# Design review: an antibody Fv against a DUF2442 protein

An aspartate in the middle of an acidic run marks this site on a DUF2442 domain-containing protein from Bacteroidota. Nothing here is measured: structures and binding outcomes alike are predictions.

Target: MSRLTASNVWFSENRIFMELSDGRIIGCPTQWFPRLDKAPIEQKNKWELIAGGTGVHWEDLDEDLSVEGMLTFRK

Starting Fv: VH: EVQLQQSGPELVKPGASVKVSCKASGYTSTRGILYWVKQNHGESLEWIAYILLSNGSTFYNQKFQGKATVTLDKSSSTAFMHLNSLTSEDSAVYYCARFRKDGNFWGQGTLVTVSA VL: QAVVTQESALTTSPGETVTLTCRSSTGAITEGHRANWVQEKPDHLFSGLIGVTNNRIPGVPARFSGSLTGDKAVLTITGAQTEDEAIYFCALRHNGILVFGGGTKLTVL

Predicted complex (target, then binder):
Amino acid sequence: MSRLTASNVWFSENRIFMELSDGRIIGCPTQWFPRLDKAPIEQKNKWELIAGGTGVHWEDLDEDLSVEGMLTFRK
Amino acid sequence: EVQLQQSGPELVKPGASVKVSCKASGYTSTRGILYWVKQNHGESLEWIAYILLSNGSTFYNQKFQGKATVTLDKSSSTAFMHLNSLTSEDSAVYYCARFRKDGNFWGQGTLVTVSA
Amino acid sequence: QAVVTQESALTTSPGETVTLTCRSSTGAITEGHRANWVQEKPDHLFSGLIGVTNNRIPGVPARFSGSLTGDKAVLTITGAQTEDEAIYFCALRHNGILVFGGGTKLTVL
């Protein structure tokens, strides 16, 4: 019944990865998120959890990603 | 520059509902965190909820759980806050606001008055 | 939930330096709390001063500066002016949670 949350975020090989509360690790191409893709690694590493862990925020980039969005994003 | 334009004042009866709008415009109108803030009678400020402009994800102050519902119309970059079951204690000025390193951007406020 | 405490009122004179403080019940205020400062003038006119810790918002006069000192966030007005008479709020924003202080009423005589 609990919402799925992120516990960790990292970048490797042109991908952003999130470790989730249910044990999954999900990865997406960084190019899906242009502000992250273009940012230097030190700025990308400056993330914080928001919305009780259901979102990730980068203050210096004014960018937010949701866990649900990462799981369902693709058109 | 970011601009936040709110809907006009509301005068409503106890038990009614109100829906306040906040239209975001400017460079970052589709990204970032939009907060809703209540300014109480004693001028104290209290966050109600926030919404991610990119996808509409919301998070509520426990105190306002069940009182407030926040939604987003991405096509118009307009956020809405619905307040239900109004009492005199809900009479206040309500703001939408953005808080960033390079600016604190506030809507002009929406006065909600609950009176017979 | 954190309680953010500010002086309720301060009085200063034109030309003097005044320091407003902001303190959290949960411990020292750090960079991650993103302490910010906003000025409220009559008729609910809010203007941002400091966006995060010491980042003065563009267009804000240079006499306004923010810092972290000890365990507190601090707003310093160096050379106060009569138009600086206002209510000043600090707010902490941490993991999305936003907590306001009670505000400091600054009188400039």

Numbering is sequential along each chain. Binder residues carry VH or VL, and unprefixed residues are the target's. The aspartate, D62, lies in a strand and initially pairs with VH R31, VH R98 and VH R100. CDR-H2 covers I50, A51 and D64, while VL reaches E48 and E59.

Variant 1. VL R34K/N95R alters CDR-L1, where the arginine pairs with E48 and E59, and CDR-L3, where the asparagine hydrogen-bonds to E48 and the L49 backbone. The variant is expected to surpass the starting design, and both substitutions carry forward. VL K34 keeps the E48 salt bridge and rests against E59, while VL R95 retains only the backbone bond to E48. Added positive charge may suit this acidic surface, but the contacts show no clear cause.

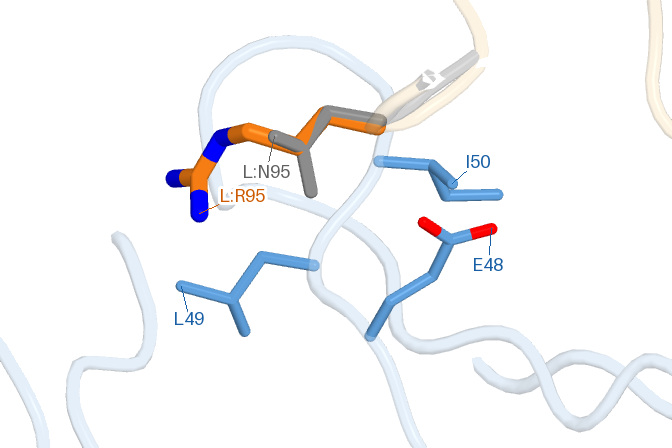
VL N95R beside E48, L49 and I50, with the old side chain gray, the new one orange and target residues blue. Throughout, dashed lines are the polar contacts of just the one model drawn; the description keeps to bonds found in a majority of the models.

Variant 2. VH N55F replaces a CDR-H2 asparagine that now only grazes S66. This variant is predicted to bind better and becomes the best design so far. The ring lies against L65, S66 and the helix residue G69, likely burying surface that asparagine leaves open.

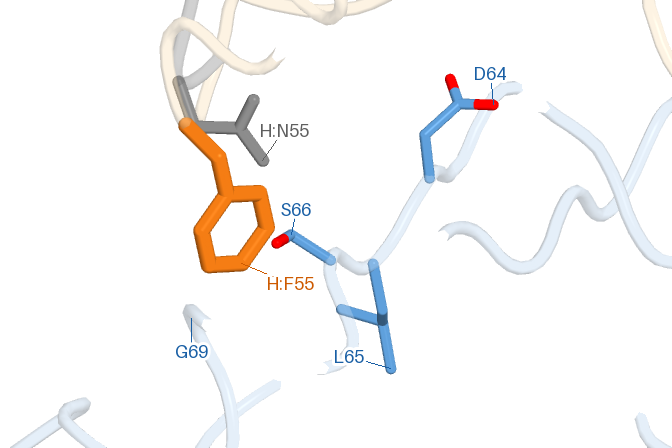
VH N55F with D64, L65, S66 and G69.

Variant 3. VH R31K changes a CDR-H1 arginine that lies against the like-charged R35 and binds D62 through both charge and backbone. Predicted affinity is conserved, and the arginine stays. Lysine pairs with E63 instead and leaves R35, so the gains and losses may cancel.

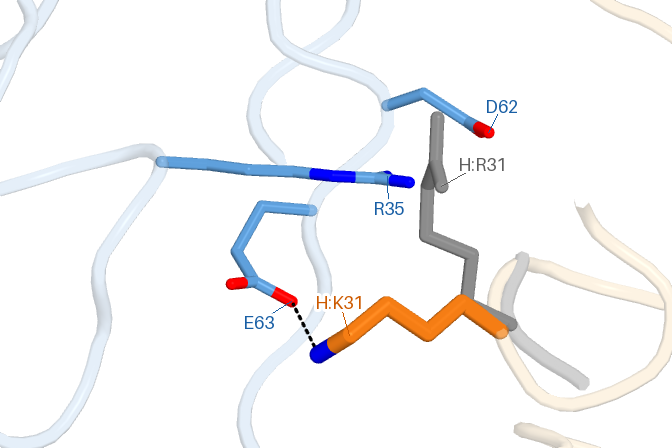
VH R31K with R35, D62 and E63.

Variant 4. VH R31L/F55S replaces that same arginine along with the ring covering L65, S66 and G69. The prediction is a large regression from the best design so far. Leucine touches only R35, serine hardly reaches S66, and VH S57 loses its hydrogen bond to S66. Both the lost D62 bonds and the uncovered patch could contribute.

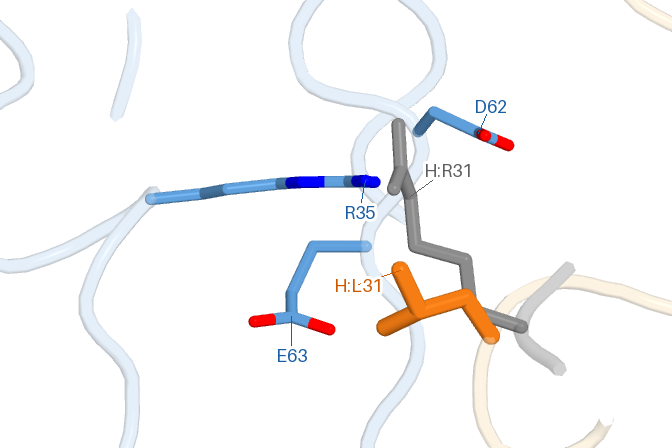
VH R31L with R35, D62 and E63.

Variant 5. VH F55D exchanges the ring over L65, S66 and G69 for a carboxylate. Against the best design so far, modelled binding is inferior. Aspartate hydrogen-bonds to S66, but VH S57 no longer does, and VH I33 takes over the I50 contact from VH L52. A polar bond seems a poor substitute for ring packing, especially when it brings negative charge near an acidic strand.

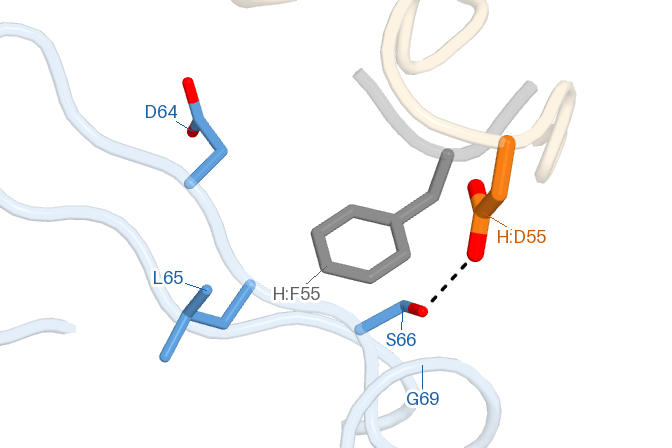
VH F55D with D64, L65, S66 and G69.

Variant 6. VH K101R and VL R95W come together. The CDR-H3 lysine pairs with D60 and bonds through its backbone to E59, and the VL arginine's backbone bonds to E48. The change is predicted to hurt binding. All those bonds survive and tryptophan adds contact with E48, so the contacts do not explain the loss.

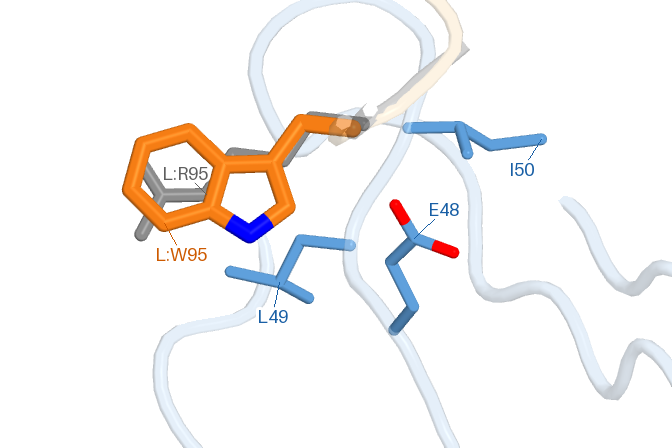
VL R95W with E48, L49 and I50.

Variant 7. VH Y50I and VL R93S replace a tyrosine that rests on A51 and bonds to its backbone, and an arginine paired with E59. The variant is expected to fall short of the best design so far. Isoleucine still touches A51 without the bond, and serine makes no lasting contact. CDR-H2 gains some contacts, but VL K34 slips off E59 and VL R95 loses its bond to E48. Either missing polar anchor could be responsible.

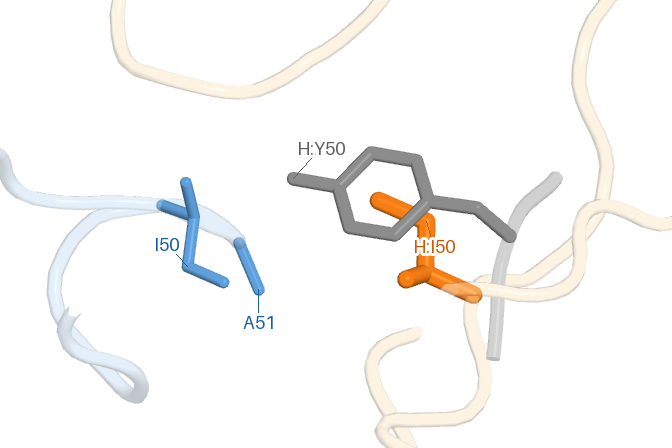
VH Y50I with I50 and A51.

Variant 8. VH R100S removes a CDR-H3 arginine that lies against D62 and forms a salt bridge with it. Computed binding is about equal, and the substitution is not kept. Serine only brushes E59 and D62. The bridge appears dispensable, perhaps because VH R98 also serves D62.

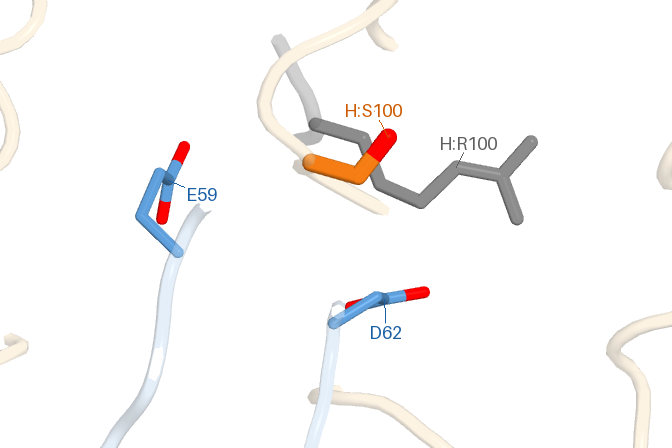
VH R100S with E59 and D62.

Variant 9. VL V52Y enlarges a CDR-L2 valine that touches E59. Predicted affinity is severely compromised. Tyrosine keeps the contact and adds a hydrogen bond to E59, yet VH R31 loses its salt bridge with D62. The bulkier ring may shift how the Fv sits, though that is only an inference.

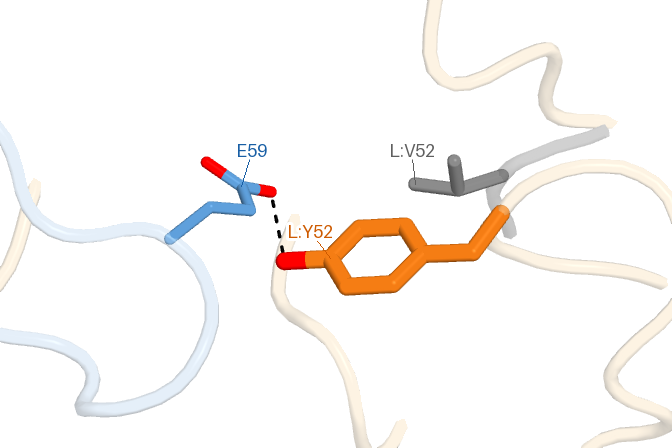
VL V52Y with E59.

Variant 10. VH L52F changes a CDR-H2 leucine resting on I50 and D64. The model shows an improvement, making this the best design so far. The ring holds both contacts and extends to A51, G55, L65 and S66. VH F55 now reaches F73 and VH R31 settles against D62 and E63, although VL R95 loses its bond to E48. Phenylalanine likely fills this face of the strands more completely.

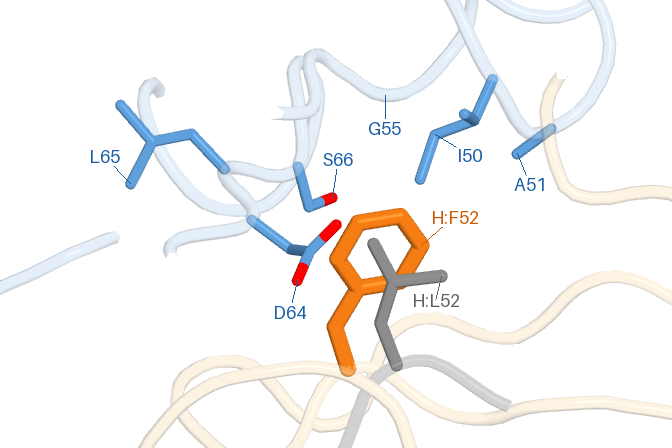
VH L52F with I50, A51, G55, D64, L65 and S66.

Variant 11. VH R31Y/F55W replaces the arginine against R35, D62 and E63, and the ring that now spans L65, S66, G69, M70 and F73. Computed binding is indistinguishable from the best design so far, which stands. Tyrosine touches R35 and D62. Tryptophan gains F33 and a bond to the D64 backbone but leaves M70, and VH F52 loses S66. A larger aromatic seems to fit, though the two effects could offset each other.

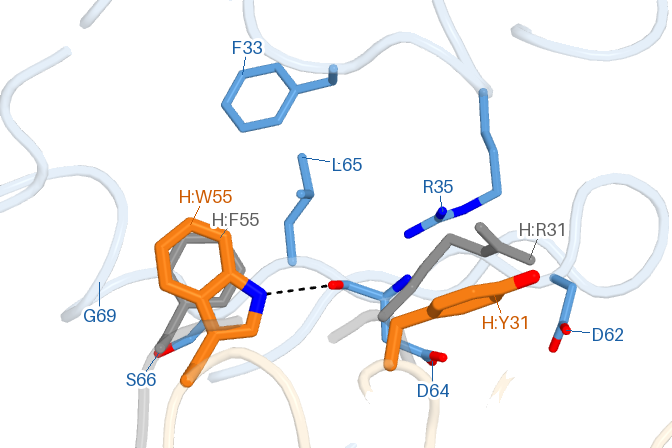
VH R31Y/F55W with F33, R35, D62, D64, L65, S66 and G69.

Variant 12. VH F55L/R100Y replaces the same ring and the CDR-H3 arginine paired with D62. The change is predicted to hurt binding greatly. Leucine scarcely meets S66, tyrosine touches D62 without a salt bridge, and VH R31 leaves E63. Since variant 8 tolerates losing that bridge, the missing ring is the likelier cause, although tyrosine's bulk may also matter.

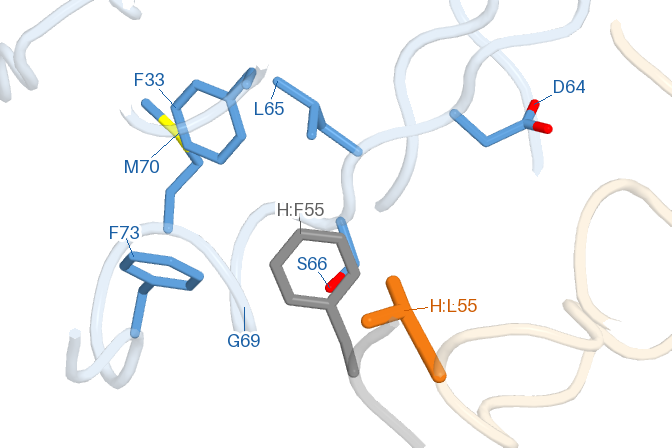
VH F55L with F33, D64, L65, S66, G69, M70 and F73.

Variant 13. VH S54N changes a CDR-H2 serine in glancing contact with F73. The variant is expected to equal the best design so far and is not adopted. Asparagine only skims E63, D64 and L65, which suggests that neither side chain contributes much.

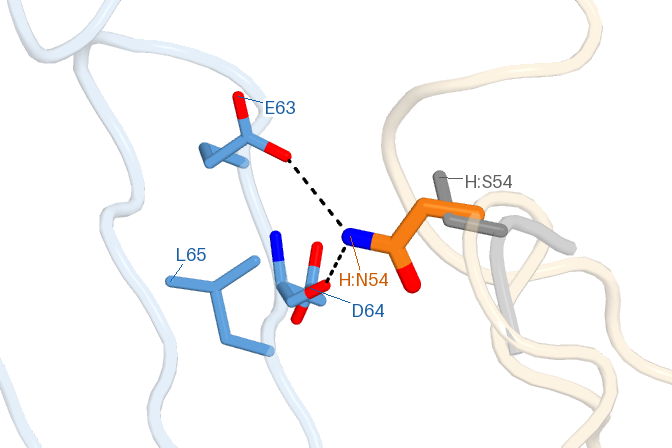
VH S54N with E63, D64 and L65.

Variant 14. VH F52K puts a charge in place of the ring covering I50, A51, G55 and D64 through S66. It is predicted to bind far worse. The complex cannot be modelled with confidence, so there are no new contacts to read. Despite the nearby D64, this position seems to need nonpolar bulk, and burying a lysine would be costly.

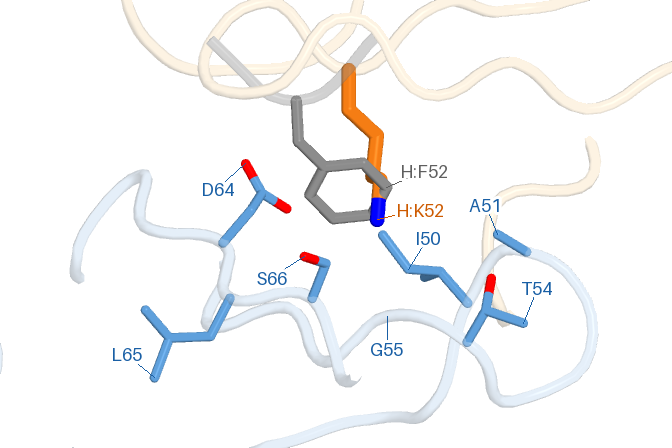
VH F52K with I50, A51, T54, G55, D64, L65 and S66.

Variant 15. VL R95S shortens an arginine that by now only brushes L49, I50 and A51. Predicted affinity is conserved, and the arginine remains. Serine makes the same faint contacts, so the long charged side chain appears unnecessary in this background.

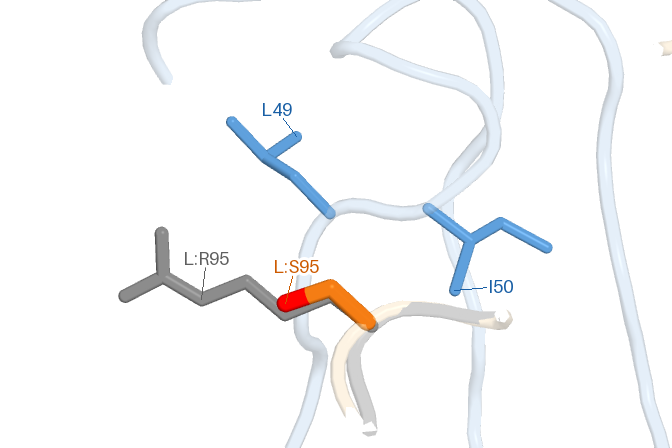
VL R95S with L49 and I50.

Variant 16. VH S54G/R100I replaces the serine grazing F73 and the arginine paired with D62. The prediction is an improvement on the best design so far, and both are kept. Glycine remains marginal, and isoleucine lies against D62 without a salt bridge. VL K34 regains its bridge to E59, while VH R31 packs less closely with D62. Glycine may ease the CDR-H2 turn, or isoleucine may fit more snugly, but neither is tested alone.

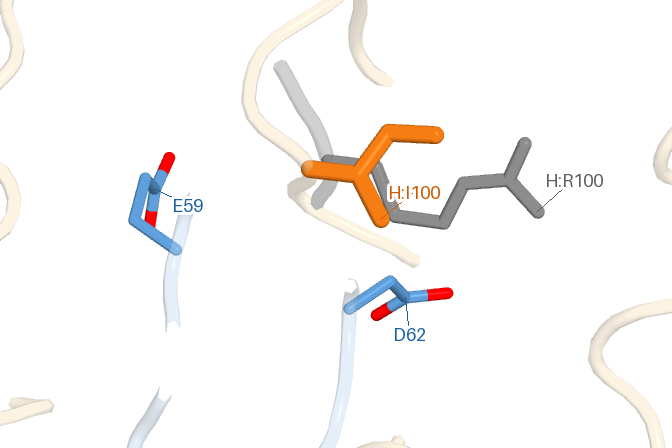
VH R100I with E59 and D62.

Variant 16 is the best design overall, combining VH L52F/S54G/N55F/R100I with VL R34K/N95R. It is predicted to bind far better than the start, with a confidently modelled interface.

Final Fv: VH: EVQLQQSGPELVKPGASVKVSCKASGYTSTRGILYWVKQNHGESLEWIAYIFLGFGSTFYNQKFQGKATVTLDKSSSTAFMHLNSLTSEDSAVYYCARFIKDGNFWGQGTLVTVSA VL: QAVVTQESALTTSPGETVTLTCRSSTGAITEGHKANWVQEKPDHLFSGLIGVTNNRIPGVPARFSGSLTGDKAVLTITGAQTEDEAIYFCALRHRGILVFGGGTKLTVL

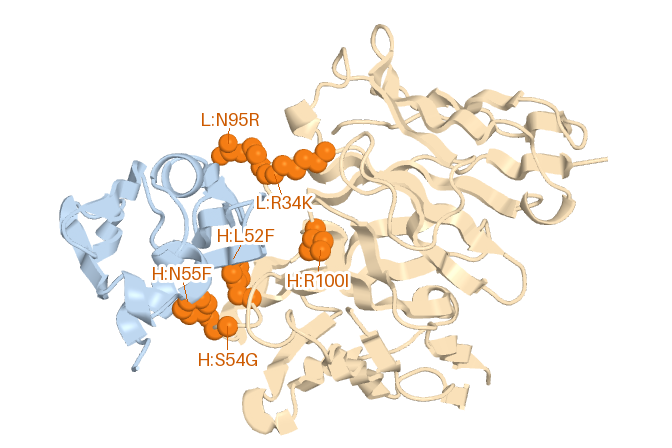
The whole final complex, with the target pale blue, the binder pale orange and side chains that differ from the start as orange spheres.

For this target, the predictions most clearly favor aromatic rings in CDR-H2. VH F52 covers I50, A51, G55 and the D64 to S66 strand, and VH F55 covers the adjoining patch of F33, L65, G69, M70 and F73. Tryptophan appears tolerated at VH 55, whereas variants with smaller side chains there, or lysine at VH 52, are disfavored.

Around this core, the favored design meets the acids with positive charge: VH R98 at D62, VH K101 at D60, VL K34 at E48 and E59, and VL R93 at E59. It also keeps VH Y50 bonded to the A51 backbone, though these anchors are not tested singly. VH 100 needs no charge, and VH 31, VH 54 and VL 95 allow some variation. The predictions argue against tyrosine at VL 52, and against trading ring packing at VH 55 for a hydrogen bond.